Student: The target is a replication protein O N-terminal domain-containing protein from an unclassified member of the Armatimonadota, and the binder is a 90-residue minibinder. These are the two chains.
Target: MSRLANTTPFPNLLLDRVMSFLSDTEWRVLCVIVRQTYGWQKPEDWLSHSQLKDHTGRESAAVSRAVDTLVKRGLIVVRDRFNRRLNSTAERRRSRSGLVFAIHPLFLDSALYRRRIGLGDFTLRSSQSENNKSNYHSKKETNDDLK
Starting binder: EEKLLIKLLKESIPIVIKYAKKAKERIKEEDDKEKVIKEIKEEAYIRFFFFVSTELFKSDLSDEDKDRIKEKVMPHFEDLMEPVFDIFLK

This is the structural model for those sequences.
């Protein structure tokens, strides 16, 4: 039960264990991504560089470096509209299609969390190709029974 | 690559042991032992995740190969933690 309206769900693991490893700008960028994704009950969403600058209050170069570090540390994934990962700053700058940000699902999808939260739309991108339905069934069958 | 996968699996063992020892020391001082054990397992998971992510970032593997390696090593790390922690915390 919650007494707070207009709140964003924030994964406790990020607050409790990850925050101390991040710079202020990296943390701000991560928070903006969480607000844009989990705050709207989406696994991912579009964010422009301008939105990141505006919401973090940080300079363009600092935001760019923070994004790069978050990708390198495995905390976030950045993709284009074709679902291709953009792993370097150069790739992200060259993208004409905009950028889709997500908290990296494997980091937050430990076996414990996957077993408890299920595999619904949160493990499938609704904006991706409709052809990815087969991965959904495969993941559900294989992970929980290994000993 | 198989060599990188084997390296990551080998490195998981000393990391799990390190955190199991940390948990053994911490529970001596705490009333809520289950909470402390959960916190330390989460810390261990994050440390190993960052280690794996760094090693994969250094590699020239495709994104598909990196994902496949992560999906193998992270569940194995979790599975290794349970019996090792059980041994150290008896």
């Amino acid at each position: 039960m919650s007494r707070l309206a207009n709140t964003t769900p924030f994964p406790n693991l990020l607050l409790d264990r990850v925050m101390s490893f991040l710079s202020d700008t990296e943390w701000r960028v991560l928070c903006v991504i969480v607000r844009q994704t989990y705050g709207w009950q989406k696994p991912e969403d579009w964010l422009s560089h301008s939105q990141l600058k505006d919401h973090t209050g940080r300079e363009s170069a600092a935001v760019s470096r923070a994004v790069d570090t978050l990708v390198k540390r495995g905390l976030i994934v950045v993709r284009d509209r074709f679902n291709r990962r953009l792993n370097s700053t150069a790739e992200r700058r060259r993208s004409r299609s905009g950028l889709v940000f997500a908290i990296h699902p494997l980091f937050l999808d430990s076996a414990l969390y996957r077993r408890r939260i299920g595999l619904g739309d949160f493990t499938l991108r609704s904006s991706q190709s409709e052809n990815n339905k087969s991965n959904y069934h495969s993941k559900k069958e294989t992970n929980d029974d290994l000993k | 690559e198989e060599k990188l996968l084997i390296k990551l699996l080998k490195e998981s063992i000393p990391i799990v042991i390190k955190y199991a020892k940390k948990a053994k020391e911490r529970i001596k001082e705490e009333d809520d032992k289950e909470k402390v054990i959960k916190e330390i397992k989460e810390e261990a998971y994050i440390r190993f995740f960052f280690f794996v992510s760094t090693e994969l970032f250094k590699s020239d593997l495709s994104d598909e190969d990196k994902d496949r390696i992560k999906e193998k090593v992270m569940p194995h790390f979790e599975d290794l933690m349970e019996p090792v922690f059980d041994i150290f915390l008896k």
What is this protein, and where does the binder sit?

Tutor: It is a relative of phage lambda's protein O, which recognizes the phage's replication origin. The site mixes greasy and positively charged surface. The target's L13, V18, F21, L106, F107 and I117 supply the grease; its R17, K72, R73, R85, R115 and R116 supply the charge. The binder meets it mostly with helix 2, helped by helix 3. Everything we say about binding is a prediction from modelled complexes of the two chains, not a measurement.

Student: The first candidate carries F49V on helix 2 and D79K on helix 3. Does F49V with D79K sacrifice binding strength?

Tutor: Yes, a great deal of it is predicted to go, so the parent stays as it was. In the parent, F49 lies against the target's G74, L106 and F107, while D79 has no steady target contact. The model finds no trustworthy placement for the candidate, so there are no new contacts to compare. Valine is smaller than phenylalanine and probably covers less of that greasy patch, but D79K changed too.

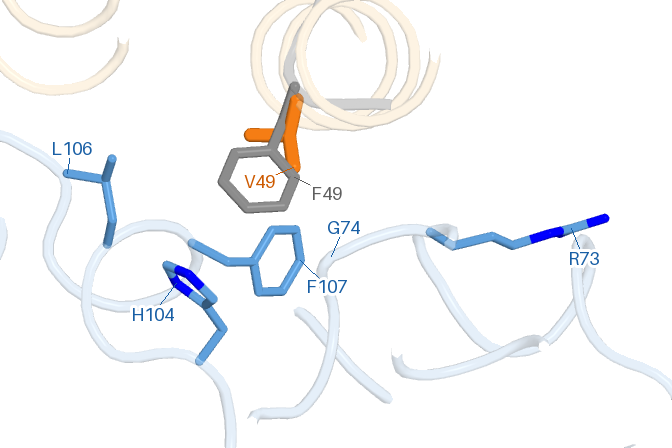
F49V in close-up, with the old side chain gray, the new one orange and the target's R73, G74, H104, L106 and F107 blue. Dashes in these pictures mark polar contacts in a single prediction; the text goes by what most predictions agree on, which may be fewer bonds.

Student: The next candidate has F49Y and, at the start of helix 3, D63L. Would the binder bind better or worse after these mutations?

Tutor: Much worse, by prediction, and the parent is kept. F49 has the same greasy neighbours as before, and D63 touches the target's R85 and hydrogen-bonds to its N87. Again the model can't place the candidate reliably. One likely factor is that leucine cannot make D63's hydrogen bond, though F49Y may matter as much.

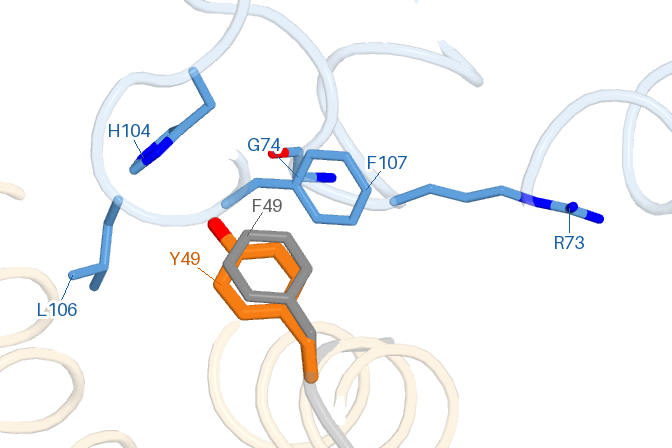
F49Y in close-up, with the target's R73, G74, H104, L106 and F107.

Student: My supervisor asked me to check I40N with T54E, both on helix 2. Is that version a better binder than the parent?

Tutor: Yes, it is predicted to be far better, and it becomes the new parent with both mutations. N40 has no steady target contact, and neither did I40. T54 had none either, but E54 packs against the target's R73 and forms a salt bridge with it. Opposite charges attract, so T54E is the likelier contributor. Still, the pair wasn't separated, and the pose shifts, bringing E71 onto L106 and E78 into a hydrogen bond with S110.

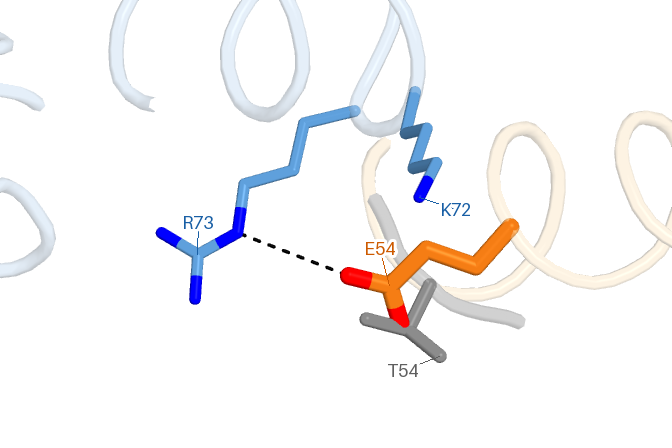
T54E in close-up, with the target's K72 and R73.

Student: Now two helix 3 neighbours change, E78G and D79L. Does that compromise binding relative to the parent?

Tutor: No, it's a predicted improvement, and both mutations carry forward. That is surprising from the contacts: E78 gives up its hydrogen bonds to the target's S110 and A111, G78 only grazes R116 and I117, and residue 79 has no steady contact either way. The pose shifts, so K41 gains L119, Y45 gains L106 and E42 gains Y113, while other contacts are lost. These trades don't clearly explain the gain.

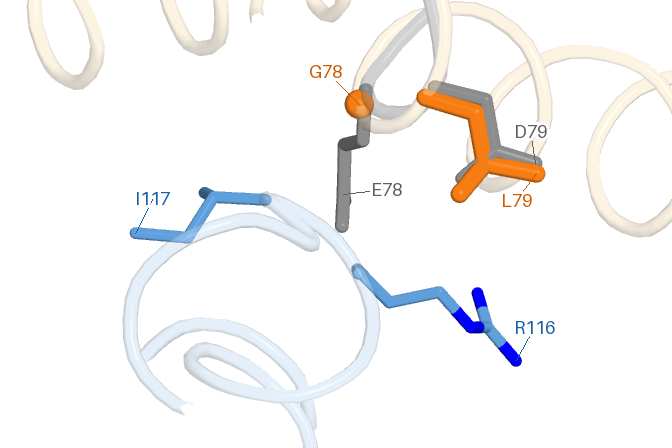
E78G and D79L in close-up, with the target's R116 and I117.

Student: Does F50W with F57A, both on helix 2, sacrifice binding strength?

Tutor: Yes, the predicted loss is large, and the parent stands. F50 packs on the target's F21, R73 and L75; W50 keeps the first two and loses L75. F57 packs on K72 and N87, but A57 hardly reaches K72. Alanine is probably too small to fill that spot, though the two mutations can't be told apart here.

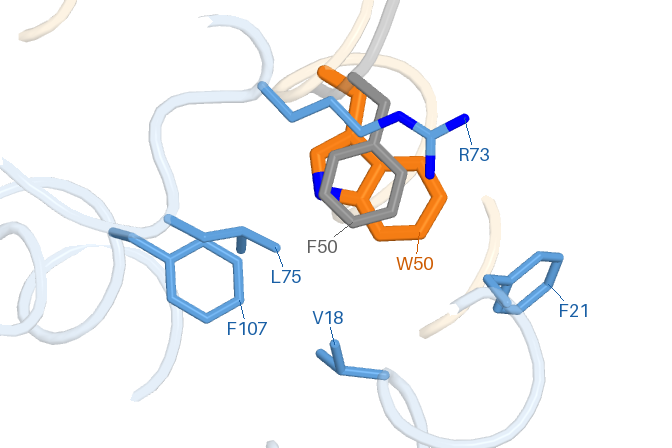
F50W in close-up, with the target's V18, F21, R73, L75 and F107.

Student: Would the binder bind better or worse after D63H and M81P, both on helix 3?

Tutor: Far worse, according to the model, so neither is kept. D63 sits by the target's R85 and hydrogen-bonds to N87, while M81 packs on I117. The candidate has no reliable modelled placement. Proline tends to disrupt helices, which makes M81P a suspect, but D63H could also be responsible.

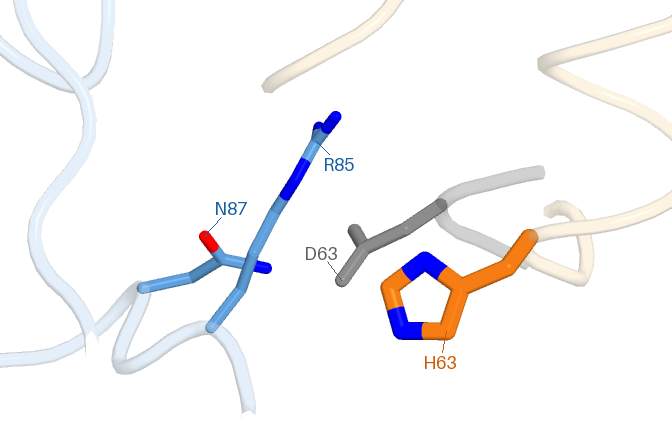
D63H in close-up, with the target's R85 and N87.

Student: Next come E42A on helix 2 and E71D on helix 3. Is this version a better binder than the parent?

Tutor: No, it's predicted to be a much poorer one, and the parent remains. E42 packs on the target's R17 and Y113 and forms a salt bridge with R17; E71 has its own salt bridge with R116. The candidate can't be placed with confidence. Alanine has no charge to offer R17, a plausible cause, but E71D came along with it.

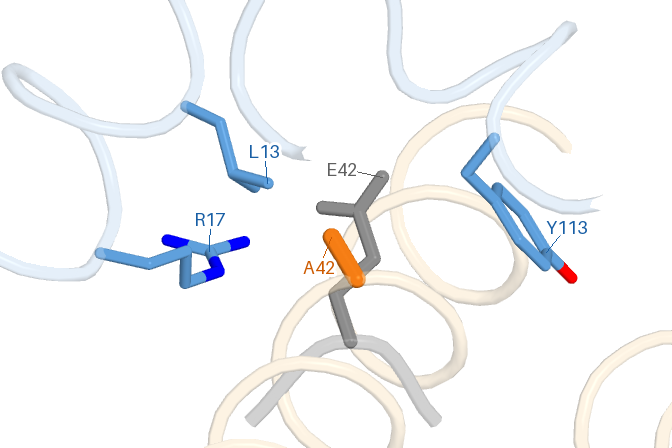
E42A in close-up, with the target's L13, R17 and Y113.

Student: E54R reverses a charge, and G78E restores the original glutamate. Does this pair compromise binding relative to the parent?

Tutor: Yes, it's predicted to bind less well, and the parent is unchanged. E78 regains its hydrogen bonds to the target's S110 and A111. Meanwhile E54's salt bridge with R73 disappears, and R54 only brushes K72. An arginine there probably meets repulsion from the target's own positive charges, though the pose also shifts and Y45 loses L106 and I117.

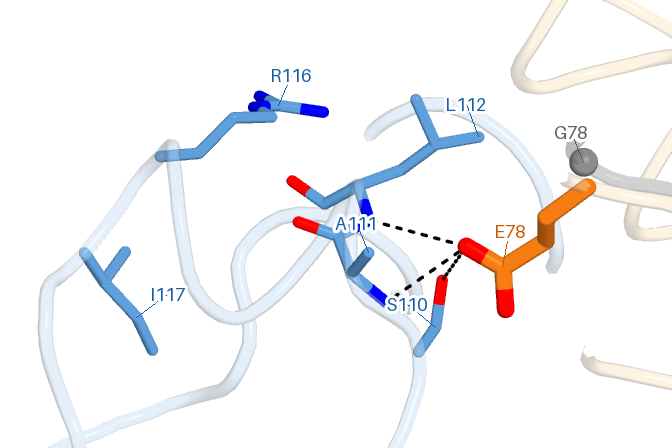
G78E in close-up, with the target's S110, A111, L112, R116 and I117.

Student: Does Y45I with F49H, on helix 2, sacrifice binding strength?

Tutor: Yes, a clear loss is predicted, and the parent holds. Y45 touches the target's L106, Y113, R116 and I117; I45 keeps Y113 and I117, adds L119 and loses the rest. H49 hydrogen-bonds to the backbone of R73 and G74 but keeps only F107 of F49's packing partners. Histidine is more polar than phenylalanine, so it may suit this greasy patch less well, but Y45I could share the blame.

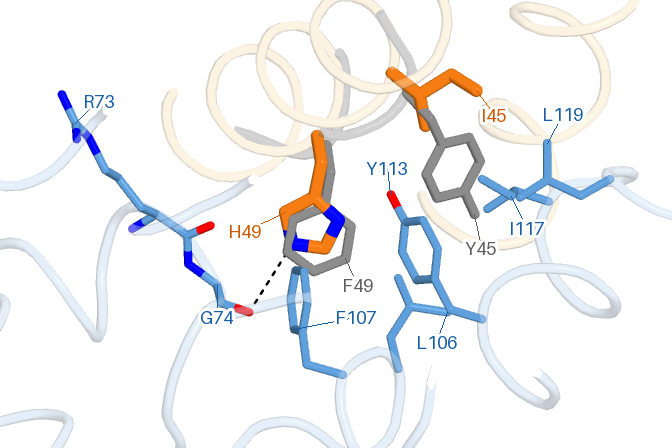
F49H and Y45I in close-up, with the target's R73, G74, L106, F107, Y113, I117 and L119.

Student: Would the binder bind better or worse after F50M on helix 2 and M74S on helix 3?

Tutor: Much worse, the prediction says, and the parent stays. Yet M50 touches the same target residues as F50 did: F21, R73 and L75. Residue 74 only skims R116 before and after. Elsewhere, E39 loses its salt bridge with R17, and Y45 loses L106. The contacts don't really account for so large a drop.

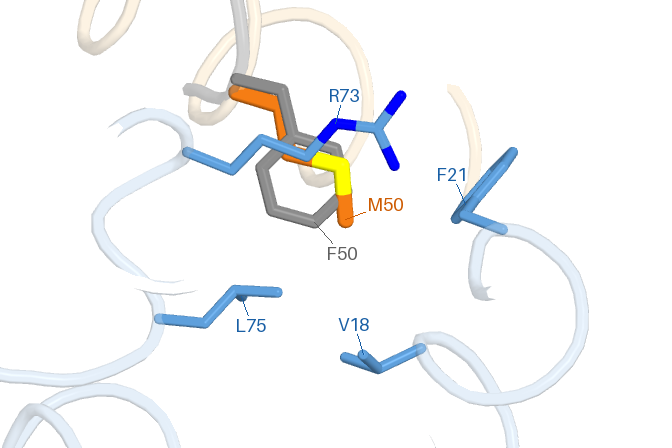
F50M in close-up, with the target's V18, F21, R73 and L75.

Student: Is the version with E42Q and F57H, both on helix 2, a better binder than the parent?

Tutor: No, they're predicted to be about on par, so the parent is retained. Q42 still packs on the target's R17 and Y113, with a hydrogen bond to R17 replacing the salt bridge. H57 still packs on K72 and N87. Both replacements are polar or aromatic enough to keep the same partners, which probably explains the small effect.

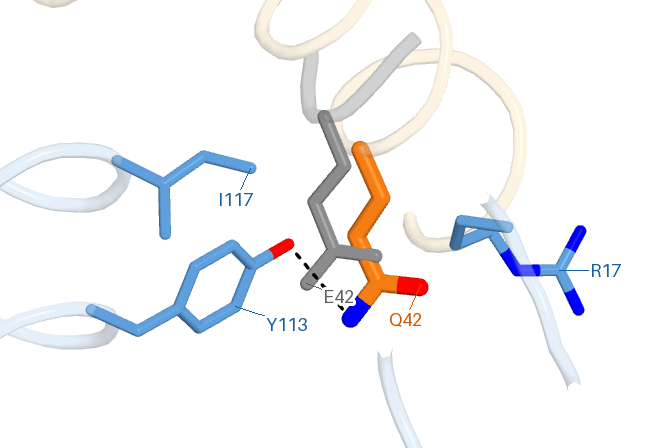
E42Q in close-up, with the target's R17, Y113 and I117.

Student: On helix 3, R68K and P75D come together. Do they compromise binding relative to the parent?

Tutor: No, binding is predicted to improve, and both mutations join the parent. Residue 68 has no steady target contact before or after. P75 packed on the target's R116; D75 still does, and adds salt bridges with R115 and R116. Placing a negative charge beside two arginines is the likely benefit. The pose also shifts, giving E42 contact with L13 and a hydrogen bond to Y113.

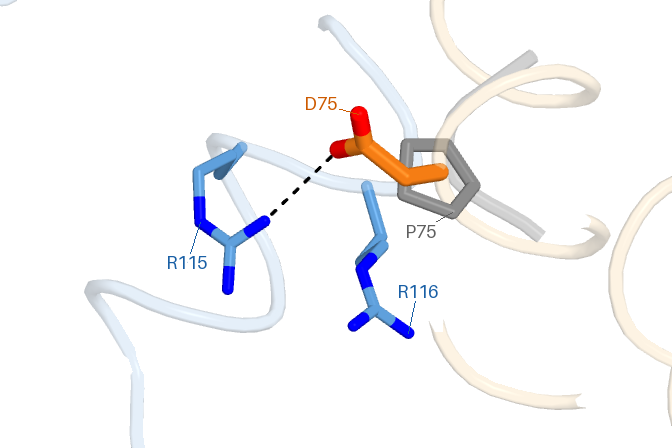
P75D in close-up, with the target's R115 and R116.

Student: Does I13D on helix 1, with E71D on helix 3, sacrifice binding strength?

Tutor: Yes, severely, in the model's estimate, and the parent is kept. Residue 13 has no steady target contact in either version. E71 only lightly touches the target's R116, and D71 loses even that. The binder settles in a different pose, and these small contact changes don't explain why.

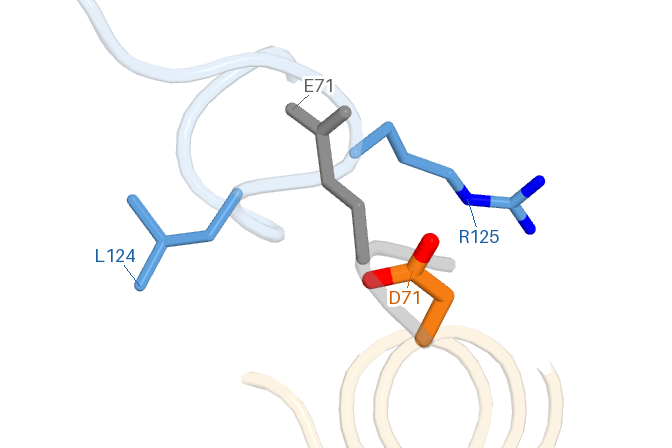
E71D in close-up, with the target's L124 and R125.

Student: E42Q returns, now with L61F in a loop. Would the binder bind better or worse?

Tutor: Worse, apparently, by a clear predicted margin, so the parent stays. Residue 61 never touches the target steadily. E42 now has more to lose: Q42 keeps L13 and R17 but gives up Y113, I117 and the salt bridge with R17. Losing the charge that pairs with R17 probably hurts, though L61F isn't ruled out, and Y45 and D75 also lose R116.

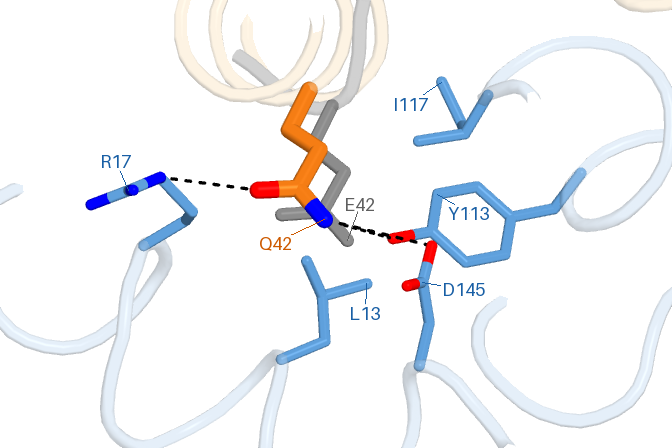
E42Q in close-up, with the target's L13, R17, Y113, I117 and D145.

Student: What about E42Q with I37K, both on helix 2: is that a better binder than the parent?

Tutor: No, a far poorer one is predicted, and the parent is unchanged. K37, like I37, has no steady target contact. With the pose shifted, Q42 loses all its old partners and merely grazes the target's T123, while I46 loses R17 and F107. The loss of those anchors fits the drop, but which mutation moves the binder is unclear.

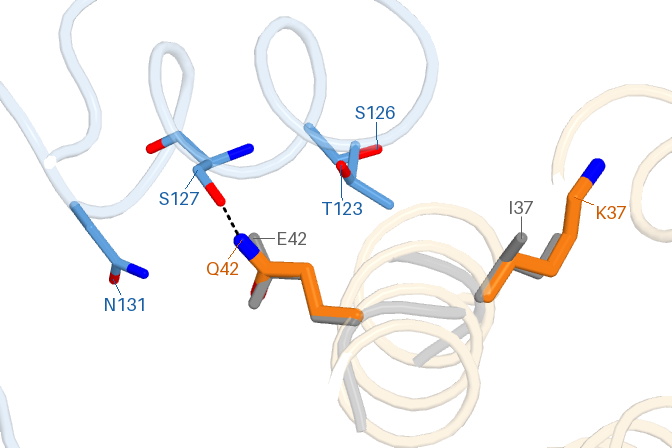
E42Q and I37K in close-up, with the target's T123, S126, S127 and N131.

Student: Does I46V with F50I, again on helix 2, compromise binding relative to the parent?

Tutor: No, it's predicted to match the parent, which is therefore kept. V46 holds on to the target's L13 and R17 but loses V18, F21 and F107. I50 keeps F21 and R73 but loses V18 and L75. Both replacements are still greasy, which may be why the smaller side chains are tolerated.

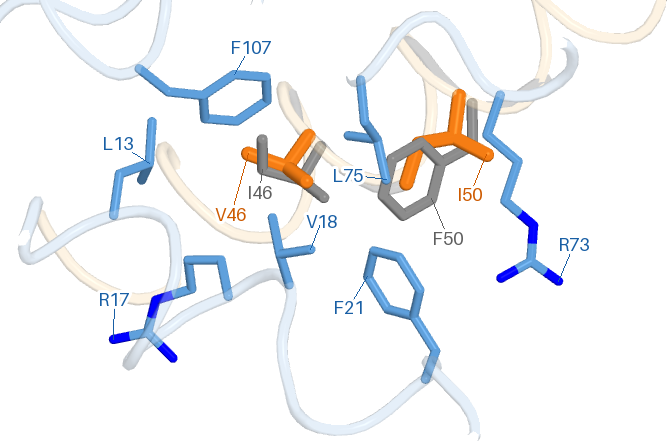
I46V and F50I in close-up, with the target's L13, R17, V18, F21, R73, L75 and F107.

Student: Which design ends up as the overall best?

Tutor: The parent that took on R68K and P75D. It also carries I40N, T54E, E78G and D79L, and it is predicted to bind far better than the starting design.
Final binder: EEKLLIKLLKESIPIVIKYAKKAKERIKEEDDKEKVIKENKEEAYIRFFFFVSEELFKSDLSDEDKDKIKEKVMDHFGLLMEPVFDIFLK

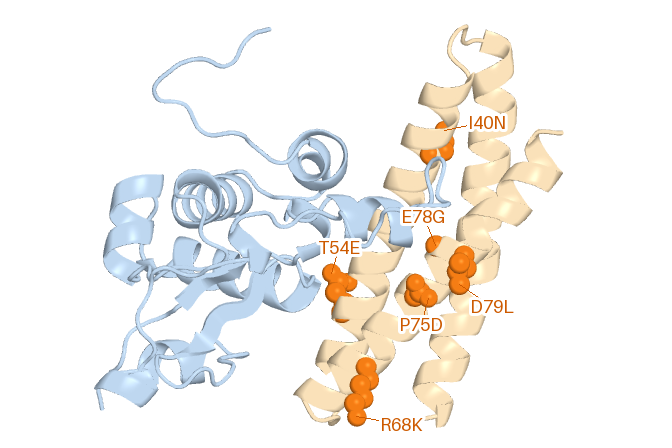
The whole final complex, with the target pale blue, the binder pale orange and the side chains that differ from the start as orange spheres.

Student: So what does this target want from a binder?

Tutor: The predictions favor a greasy stripe along helix 2, flanked by negative charges. At 49, keep phenylalanine against the target's L106 and F107: valine, tyrosine and histidine all came with losses, though never alone. Positions 46 and 50 also want greasy side chains; valine and isoleucine together held level, while tryptophan or methionine at 50 appeared in much weaker candidates. Y45 bridges grease and R116. At 57, an aromatic ring over K72 looks useful, and alanine risky.

For charge, E39 and E42 face R17, E54 faces R73, D63 and D67 face R85, and D75 faces R115 and R116. Glutamine at 42 was tolerated once but accompanied losses after D75 was in place. Avoid positive side chains facing these arginines and lysines, and be wary of proline within helix 3. Most mutations were tried in pairs, so treat each lesson as a lead rather than a rule.